Student: This site on an IS110 family transposase from Desulfobacteraceae mixes greasy side chains with arginines and glutamates. How does a binder cover the nonpolar surface while satisfying the charges beside it?

The target sequence is: MEKNNITIGMDLGDQSHIVVVLDKTGEEIEMGSIRNTENSLRKFFSRYKSPTVAIEAGTHSPWISRLLNEIGCTVYVGNPRKLRIIWDSYEKSDKRDARILAMVCRVEPRLL

The starting minibinder, of 94 residues, is: SLREEFLFVVLRNALIAFDSGNKTLRRIIVRALDEYKENSSKMTDEEFKKWYLEKAKLYLKLLKEALKTAPEEHKKDYEKAIKEFEKVIKELEQ

The predicted pose of the binder on its target:
């Protein structure tokens, strides 16, 4: 399934990643978990046509960003320090982290 | 900057709208973010301040209404958001 103007936020973990997918209107159309393997990432991201993806800088972000670029995604690797201000007042969770990455990516990726 | 403050405040409160499943609040927040994306760079600082104040007042009203029927597990989030927008309005009006 291919959709235009898809933005995806992915909160990276060691064994799995949490993803949130927003359509062009900002509606959350998918939330899920992906195993931290090349095959799982390729399978998930090939379902969308050239999505824009935001991830947070960390241990896995270099190889994952290269893989996603190879697949044809536009990738932003976000600065944790800048994003901390958004989370400061609320309980942090992997779902919320992925959601905010997707929303920042959709609205103002220069914050990443 | 005031534009960055707008983004951080509104993005934090979008998390509440999505977690609670309040469709009306979610749509209004997303629309405000889209208006920001389209228009923010075209506004003077004074025009943006006025626009932000109008949005903050709208959000505050909607948050207070949503609190009246909010499930118990979400009431604290709504109360925190209400206090944040009350502070924003006070600062913008001075």
């Amino acid at each position: 399934m291919e959709k235009n103007n898809i933005t995806i936020g992915m909160d990276l973990g060691d064994q799995s990643h949490i993803v949130v997918v927003l359509d062009k209107t900002g509606e959350e159309i998918e939330m899920g978990s992906i195993r931290n393997t090349e095959n799982s990432l390729r399978k998930f991201f090939s379902r969308y046509k050239s999505p824009t993806v935001a991830i947070e800088a960390g241990t896995h972000s270099p190889w994952i960003s290269r893989l996603l670029n190879e697949i044809g995604c536009t990738v932003y690797v976000g600065n944790p320090r800048k994003l901390r201000i958004i989370w400061d007042s609320y309980e942090k969770s992997d779902k919320r982290d992925a959601r905010i990455l997707a929303m920042v990516c959709r609205v103002e990726p220069r914050l990443l | 900057s005031l534009r960055e403050e707008f983004l951080f405040v509104v993005l934090r409160n979008a998390l509440i709208a999505f977690d609670s499943g309040n469709k009306t609040l979610r749509r209004i927040i997303v629309r405000a973010l889209d208006e920001y994306k389209e228009n923010s760079s075209k506004m003077t600082d004074e025009e943006f301040k006025k626009w932000y104040l109008e949005k903050a007042k709208l959000y505050l009203k909607l948050l207070k209404e949503a609190l009246k029927t909010a499930p118990e597990e979400h009431k604290k989030d709504y109360e925190k958001a209400i206090k944040e927008f009350e502070k924003v309005i006070k600062e913008l009006e001075q």

Tutor: We can compare variants of the binder with the incumbent, the best design so far. All the structures and binding outcomes are computed predictions, not measurements.

Student: Does methionine in place of Phe18 make a better binder?

Tutor: No, the two are predicted to be on par, so the starting design stays. From helix 1, both side chains rest against the target's Glu28 and Arg99. Methionine gives up the ring's contact with target Met103, but binder Leu33 now reaches that residue, which may compensate.

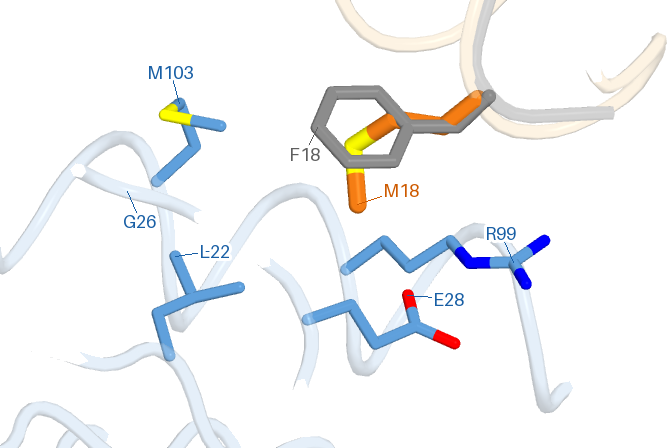
Methionine (orange) in place of Phe18 (gray), with target Glu28, Arg99 and Met103 in blue. Throughout, dashed lines are the polar contacts of just the one model drawn; the text follows the consensus of the predictions, so the two can differ.

Student: What is the net effect of asparagine in place of Leu7, tyrosine in place of Arg12 and glutamate in place of Asp77?

Tutor: A large predicted loss, with no reliable bound structure. In the incumbent, Leu7 lies against target Glu108 and Leu111, Arg12 hydrogen-bonds to the backbone of target Ile85, and Asp77 pairs with target Arg96. Disturbing any of these could be responsible.

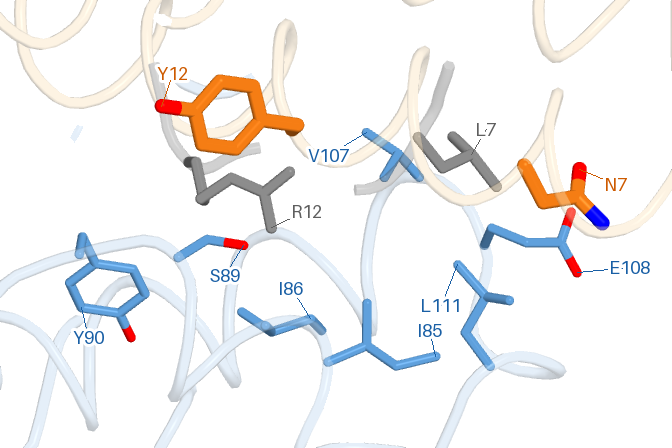
Tyrosine in place of Arg12 and asparagine in place of Leu7, with target Ile85, Tyr90, Glu108 and Leu111.

Student: Is complex formation favoured by leucine in place of Phe8?

Tutor: It is predicted to be unaffected. Leucine keeps the nonpolar contact with target Ile85 and Ile86 while losing Leu111, which suggests that the aromatic ring is dispensable.

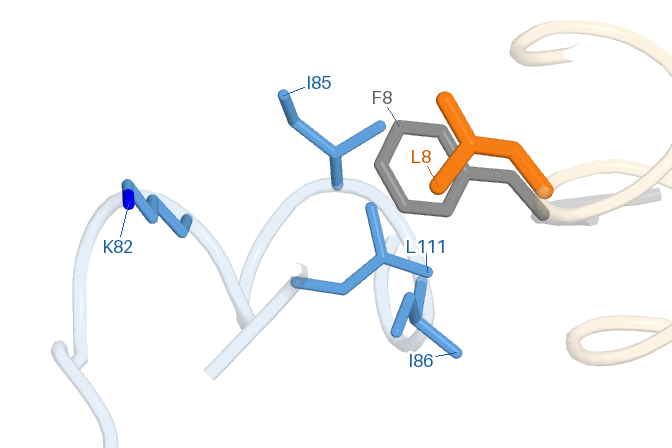
Leucine in place of Phe8, with target Ile85, Ile86 and Leu111.

Student: Is the variant with tyrosine in place of Asp34 a better binder?

Tutor: No, it is predicted to be poorer. Asp34, on helix 2, forms a salt bridge with target Arg106, which neutral tyrosine cannot do. That is a plausible cause, though the variant's placement is too uncertain to inspect.

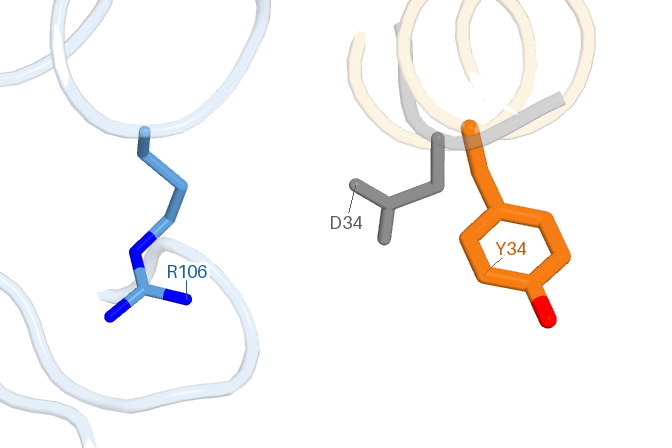
Tyrosine in place of Asp34, with target Arg106.

Student: What comes of lysine in place of Ala14 together with alanine in place of Leu15?

Tutor: A large net loss in predicted binding. Ala14 sits against target Met103, and Leu15 against target Arg96, Arg99 and Ile100. No dependable complex emerges, but adding positive charge near arginines and trimming a hydrophobic side chain could both hurt.

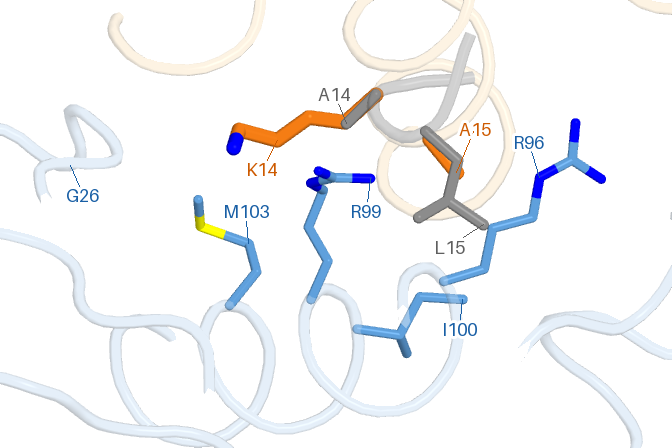
Alanine in place of Leu15 and lysine in place of Ala14, with target Arg96, Arg99, Ile100 and Met103.

Student: Does valine in place of Ile16 favour or disfavour the complex?

Tutor: Neither, by prediction. Valine is a carbon shorter but still meets target Tyr90, so the smaller branched side chain seems sufficient.

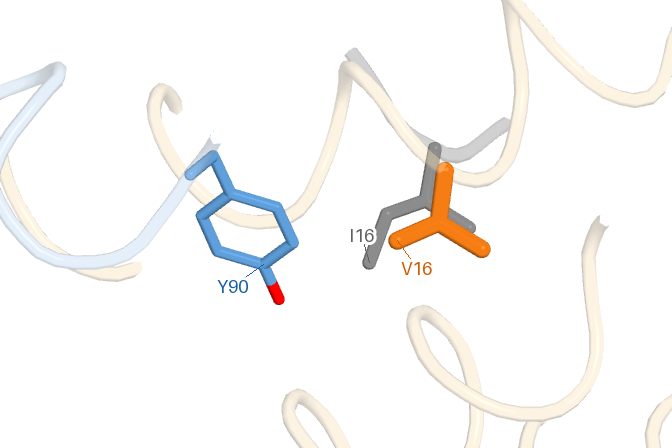
Valine in place of Ile16, with target Tyr90.

Student: Do leucine in place of Glu4 and tryptophan in place of Ala14 give a better binder?

Tutor: Yes, a far better one in the predictions, and it becomes the incumbent. Glu4 only grazes target Leu111, whereas leucine settles against it. Tryptophan keeps alanine's contact with target Met103 and extends to Arg99. Some neighbouring contacts drop away, but both substitutions probably bury more nonpolar surface. Their shares of the gain cannot be separated.

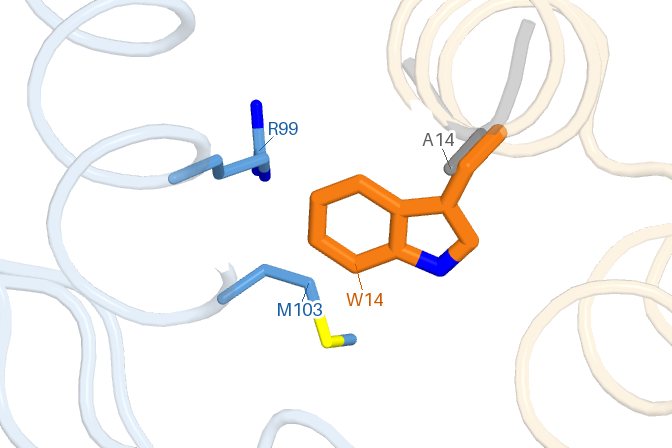
Tryptophan in place of Ala14, with target Arg99 and Met103.

Student: What is the net effect of phenylalanine in place of Tyr36?

Tutor: A loss in predicted binding. Either ring lies on target Val107, so the local contacts don't explain it. Elsewhere, binder Arg12 stops packing against target Ile86 and binder Arg27 loses its salt bridge to target Glu27, though these shifts need not be the cause.

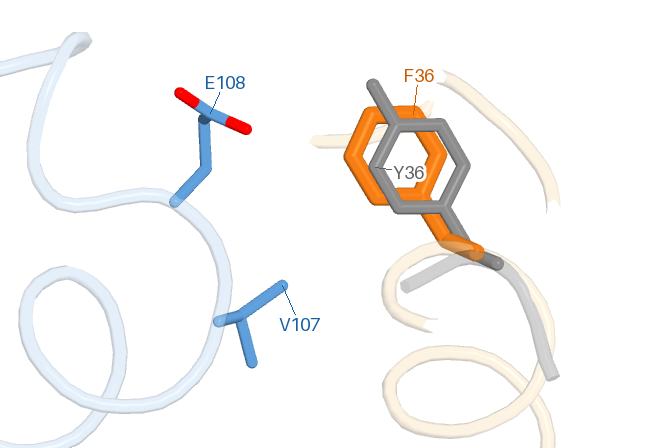
Phenylalanine in place of Tyr36, with target Val107 and Glu108.

Student: Is the complex favoured by asparagine in place of Arg12, glutamine in place of Leu33 and phenylalanine in place of Tyr36?

Tutor: Its predicted formation is about unchanged. Position 12 trades hydrogen bonds to the backbone of target Ile85 and Ile86 for bonding to Tyr90. Glutamine keeps leucine's contacts with target Met103 and Val107 and adds a hydrogen bond to Arg106. Together these may offset the cost of phenylalanine.

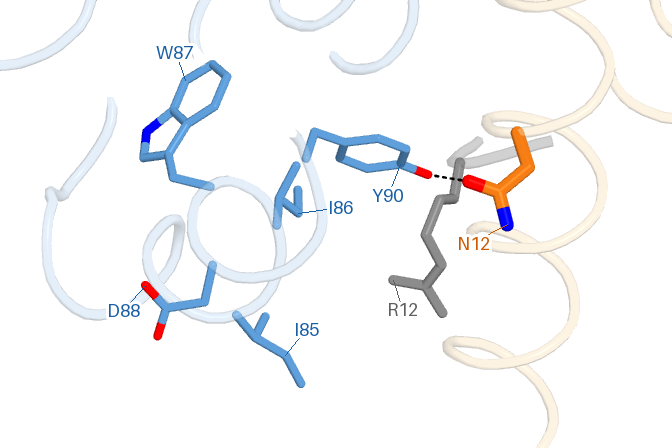
Asparagine in place of Arg12, with target Ile85, Ile86 and Tyr90.

Student: On this incumbent, does methionine in place of Phe18 make a better binder?

Tutor: Yes, it is predicted to bind better, and it is carried forward. Both residues touch target Glu28 and Arg99, but binder Asp19 gains a salt bridge to target Arg99, and binder Tyr36 a hydrogen bond to target Glu108. The same substitution is neutral in the starting design. Perhaps flexible methionine fits better beside the binder's bulky Trp14.

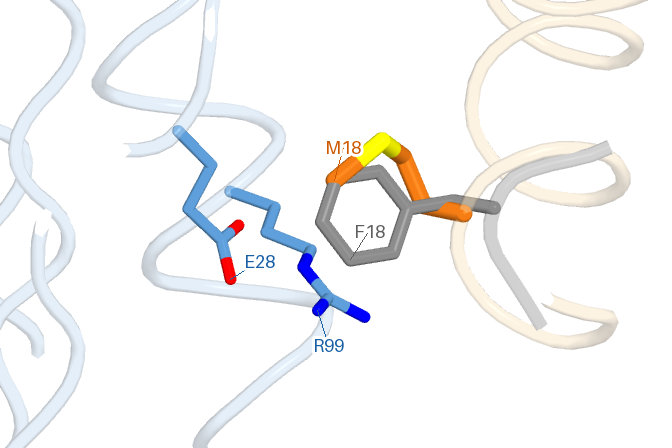
Methionine in place of Phe18, with target Glu28 and Arg99.

Student: What is the net result of alanine in place of Phe8, asparagine in place of Leu15 and alanine in place of Ile28?

Tutor: No net effect is predicted. Ala8 keeps target Ile86 but loses Ile85. Asn15 gives up leucine's packing with target Trp87 and Ile100, yet hydrogen-bonds to Arg99 and the Arg96 backbone, possibly an even trade. Position 28 has no lasting target contact either way.

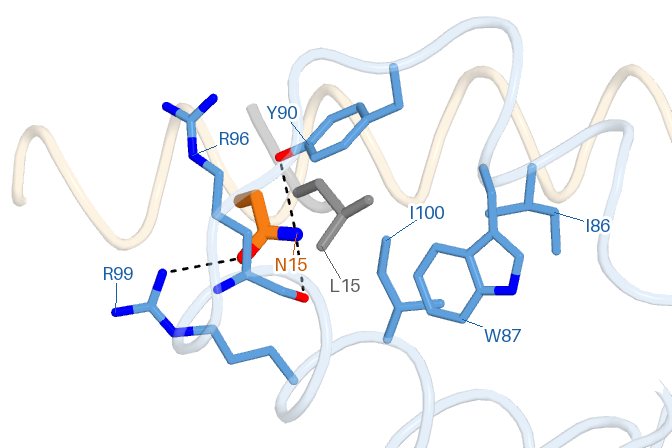
Asparagine in place of Leu15, with target Trp87, Arg96, Arg99 and Ile100.

Student: Do glutamate in place of Asp19 and phenylalanine in place of Leu63 favour or disfavour binding?

Tutor: Neither, as modelled. Glutamate keeps the salt bridge to target Arg96 and drops the one to Arg99, suggesting that pairing with Arg96 is enough. Position 63, on helix 3, engages the target in neither design.

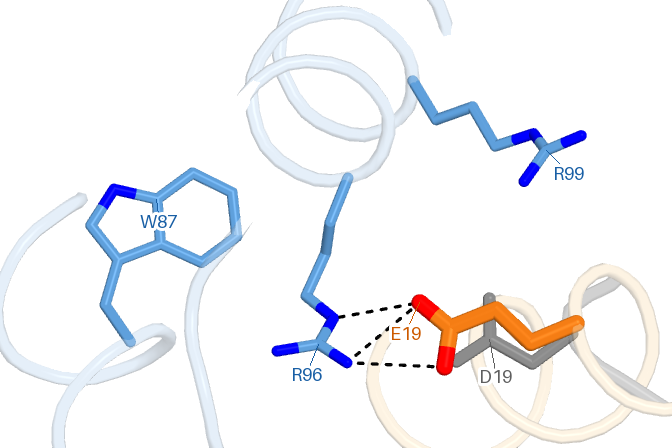
Glutamate in place of Asp19, with target Trp87, Arg96 and Arg99.

Student: Is the binder better with valine in place of Phe8, glutamate in place of Asp19 and threonine in place of Ile28?

Tutor: Yes, predicted binding improves, and this is the new incumbent. Valine covers target Ile85 and Ile86 as the ring does. Glu19 lets go of target Arg99 but lies along Arg96 as well as pairing with it, and binder Leu11 gains target Ile100. Thr28, like isoleucine, makes no persistent contact. The helix may sit more snugly, but no single substitution can take the credit.

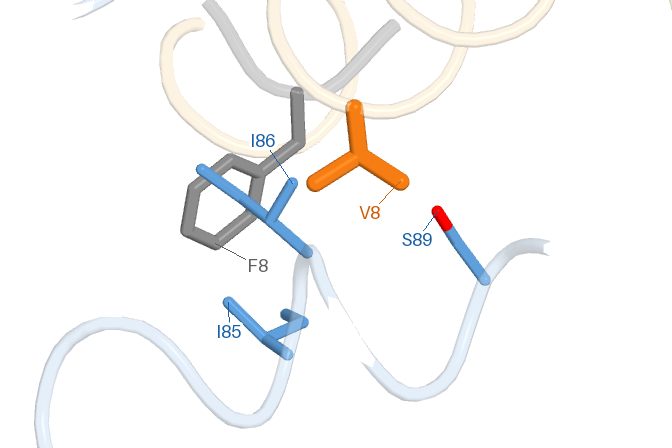
Valine in place of Phe8, with target Ile85, Ile86 and Ser89.

Student: What does isoleucine in place of Lys37 do on balance?

Tutor: It has no net effect on computed binding. The hydrogen bond to the backbone of target Arg106 disappears while contact with Val107 remains, so that bond appears to contribute little.

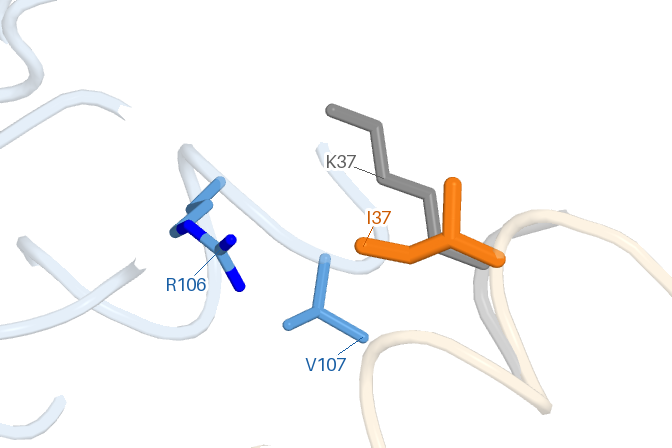
Isoleucine in place of Lys37, with target Arg106 and Val107.

Student: Is the complex favoured by arginine in place of Val8, tyrosine in place of Asn13 and phenylalanine in place of Met18?

Tutor: It is predicted to be disfavoured. Arg8 keeps target Ile85 but exchanges Ile86 for Ser89, bringing charge to a greasy patch. Neither residue at 13 holds onto the target. Phe18 still touches target Glu28 and Arg99, but it reverses an earlier gain and may share the blame.

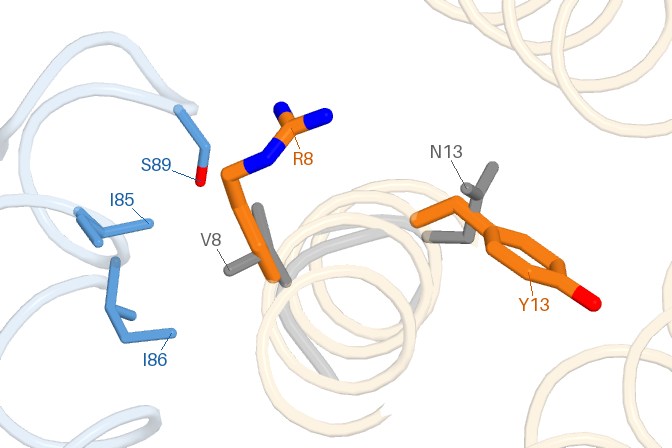
Arginine in place of Val8 and tyrosine in place of Asn13, with target Ile85, Ile86 and Ser89.

Student: Do aspartate in place of Glu19, lysine in place of Leu33 and phenylalanine in place of Tyr36 make a better binder?

Tutor: No, a far poorer one is predicted, without a trustworthy bound arrangement. Lysine puts charge where leucine meets target Met103 and Val107, and phenylalanine lacks the hydroxyl for bonding to target Glu108. Aspartate pairs with target Arg96 in earlier incumbents, so it seems the least likely culprit.

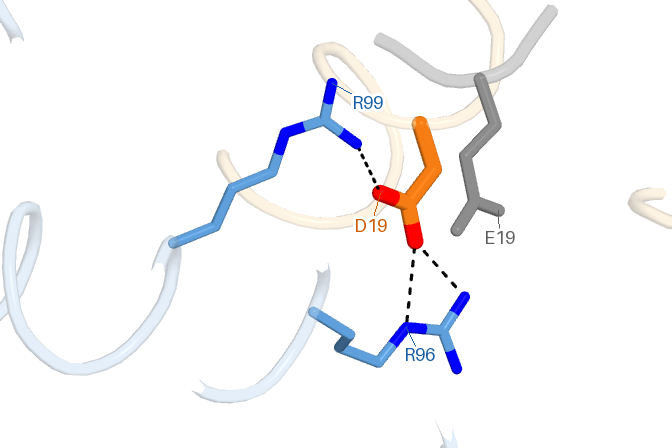
Aspartate in place of Glu19, with target Arg96 and Arg99.

Student: What is the net effect of isoleucine in place of Leu4?

Tutor: None is predicted. Both isomers nestle against target Ile85 and Leu111, so the exact branching seems unimportant here.

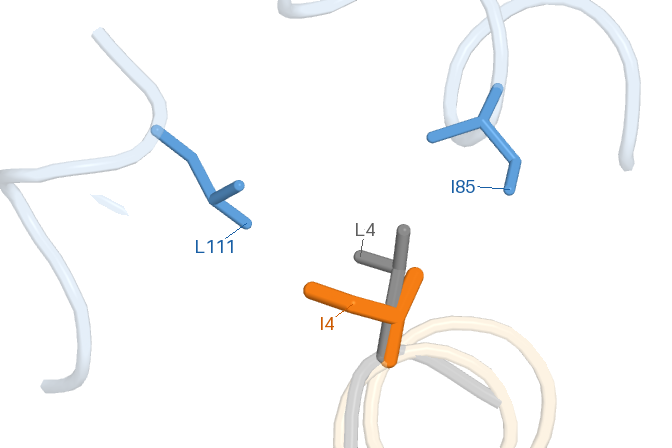
Isoleucine in place of Leu4, with target Ile85 and Leu111.

Student: Do phenylalanine in place of Leu4, serine in place of Arg12 and glutamine in place of Glu19 favour the complex?

Tutor: They disfavour it in the predictions. Phe4 keeps target Leu111 but loses Ile85. Ser12 touches target Ile86, giving up arginine's contact with Tyr90 and its hydrogen bond to the Ser89 backbone. Neutral Gln19 loses the salt bridge to target Arg96. Each loss could contribute.

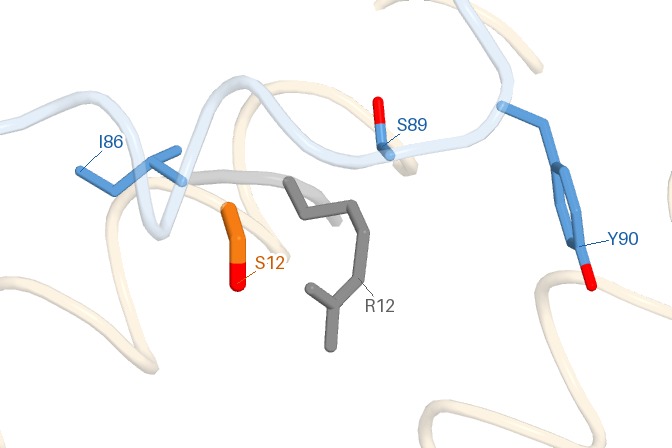
Serine in place of Arg12, with target Ile86, Ser89 and Tyr90.

Student: Which design is best overall?

Tutor: The incumbent carrying Leu4, Val8, Trp14, Met18, Glu19 and Thr28. It is predicted to bind far better than the start, and its interface is modelled with confidence.

Its sequence is: SLRLEFLVVVLRNWLIAMESGNKTLRRTIVRALDEYKENSSKMTDEEFKKWYLEKAKLYLKLLKEALKTAPEEHKKDYEKAIKEFEKVIKELEQ

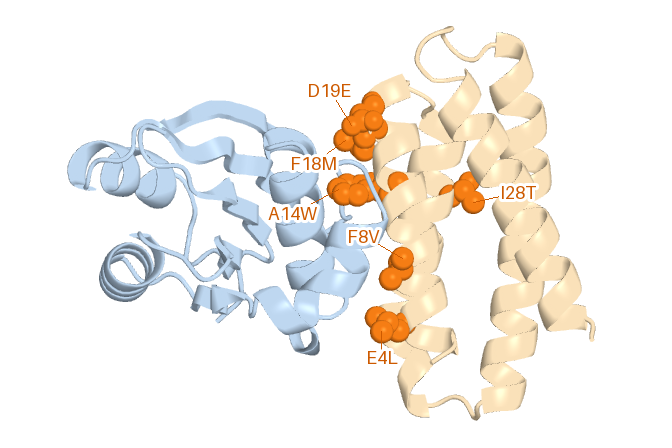
The whole final complex, with the target pale blue, the binder pale orange and side chains that differ from the start as orange spheres.

Student: So what does this target want from a binder?

Tutor: The predictions favour a largely nonpolar face on helix 1. That means leucine or isoleucine at 4 for target Ile85 and Leu111, a modest hydrophobe at 8 for Ile85 and Ile86, and leucines at 11 and 15 around Ile100. Tryptophan at 14, introduced together with Leu4, spans target Arg99 and Met103, and alongside it methionine is preferred to phenylalanine at 18.

They also favour partners for the target's charges: an acid at 19 for Arg96, aspartate at 34 for Arg106 and tyrosine at 36 for Glu108. Binder Leu33 covers target Met103 and Val107, while binder Arg12 bonds to the target backbone. Positions 16 and 37 tolerate the aliphatic substitutions tried.

Avoid removing those acids or the hydroxyl of binder Tyr36, and be wary of positive charge at 8, 14 or 33, although the evidence on those charges and on neutralising 19 comes only from combined substitutions. Neutral polar residues at 12, 15 and 33 appear tolerable where they find hydrogen bonds of their own.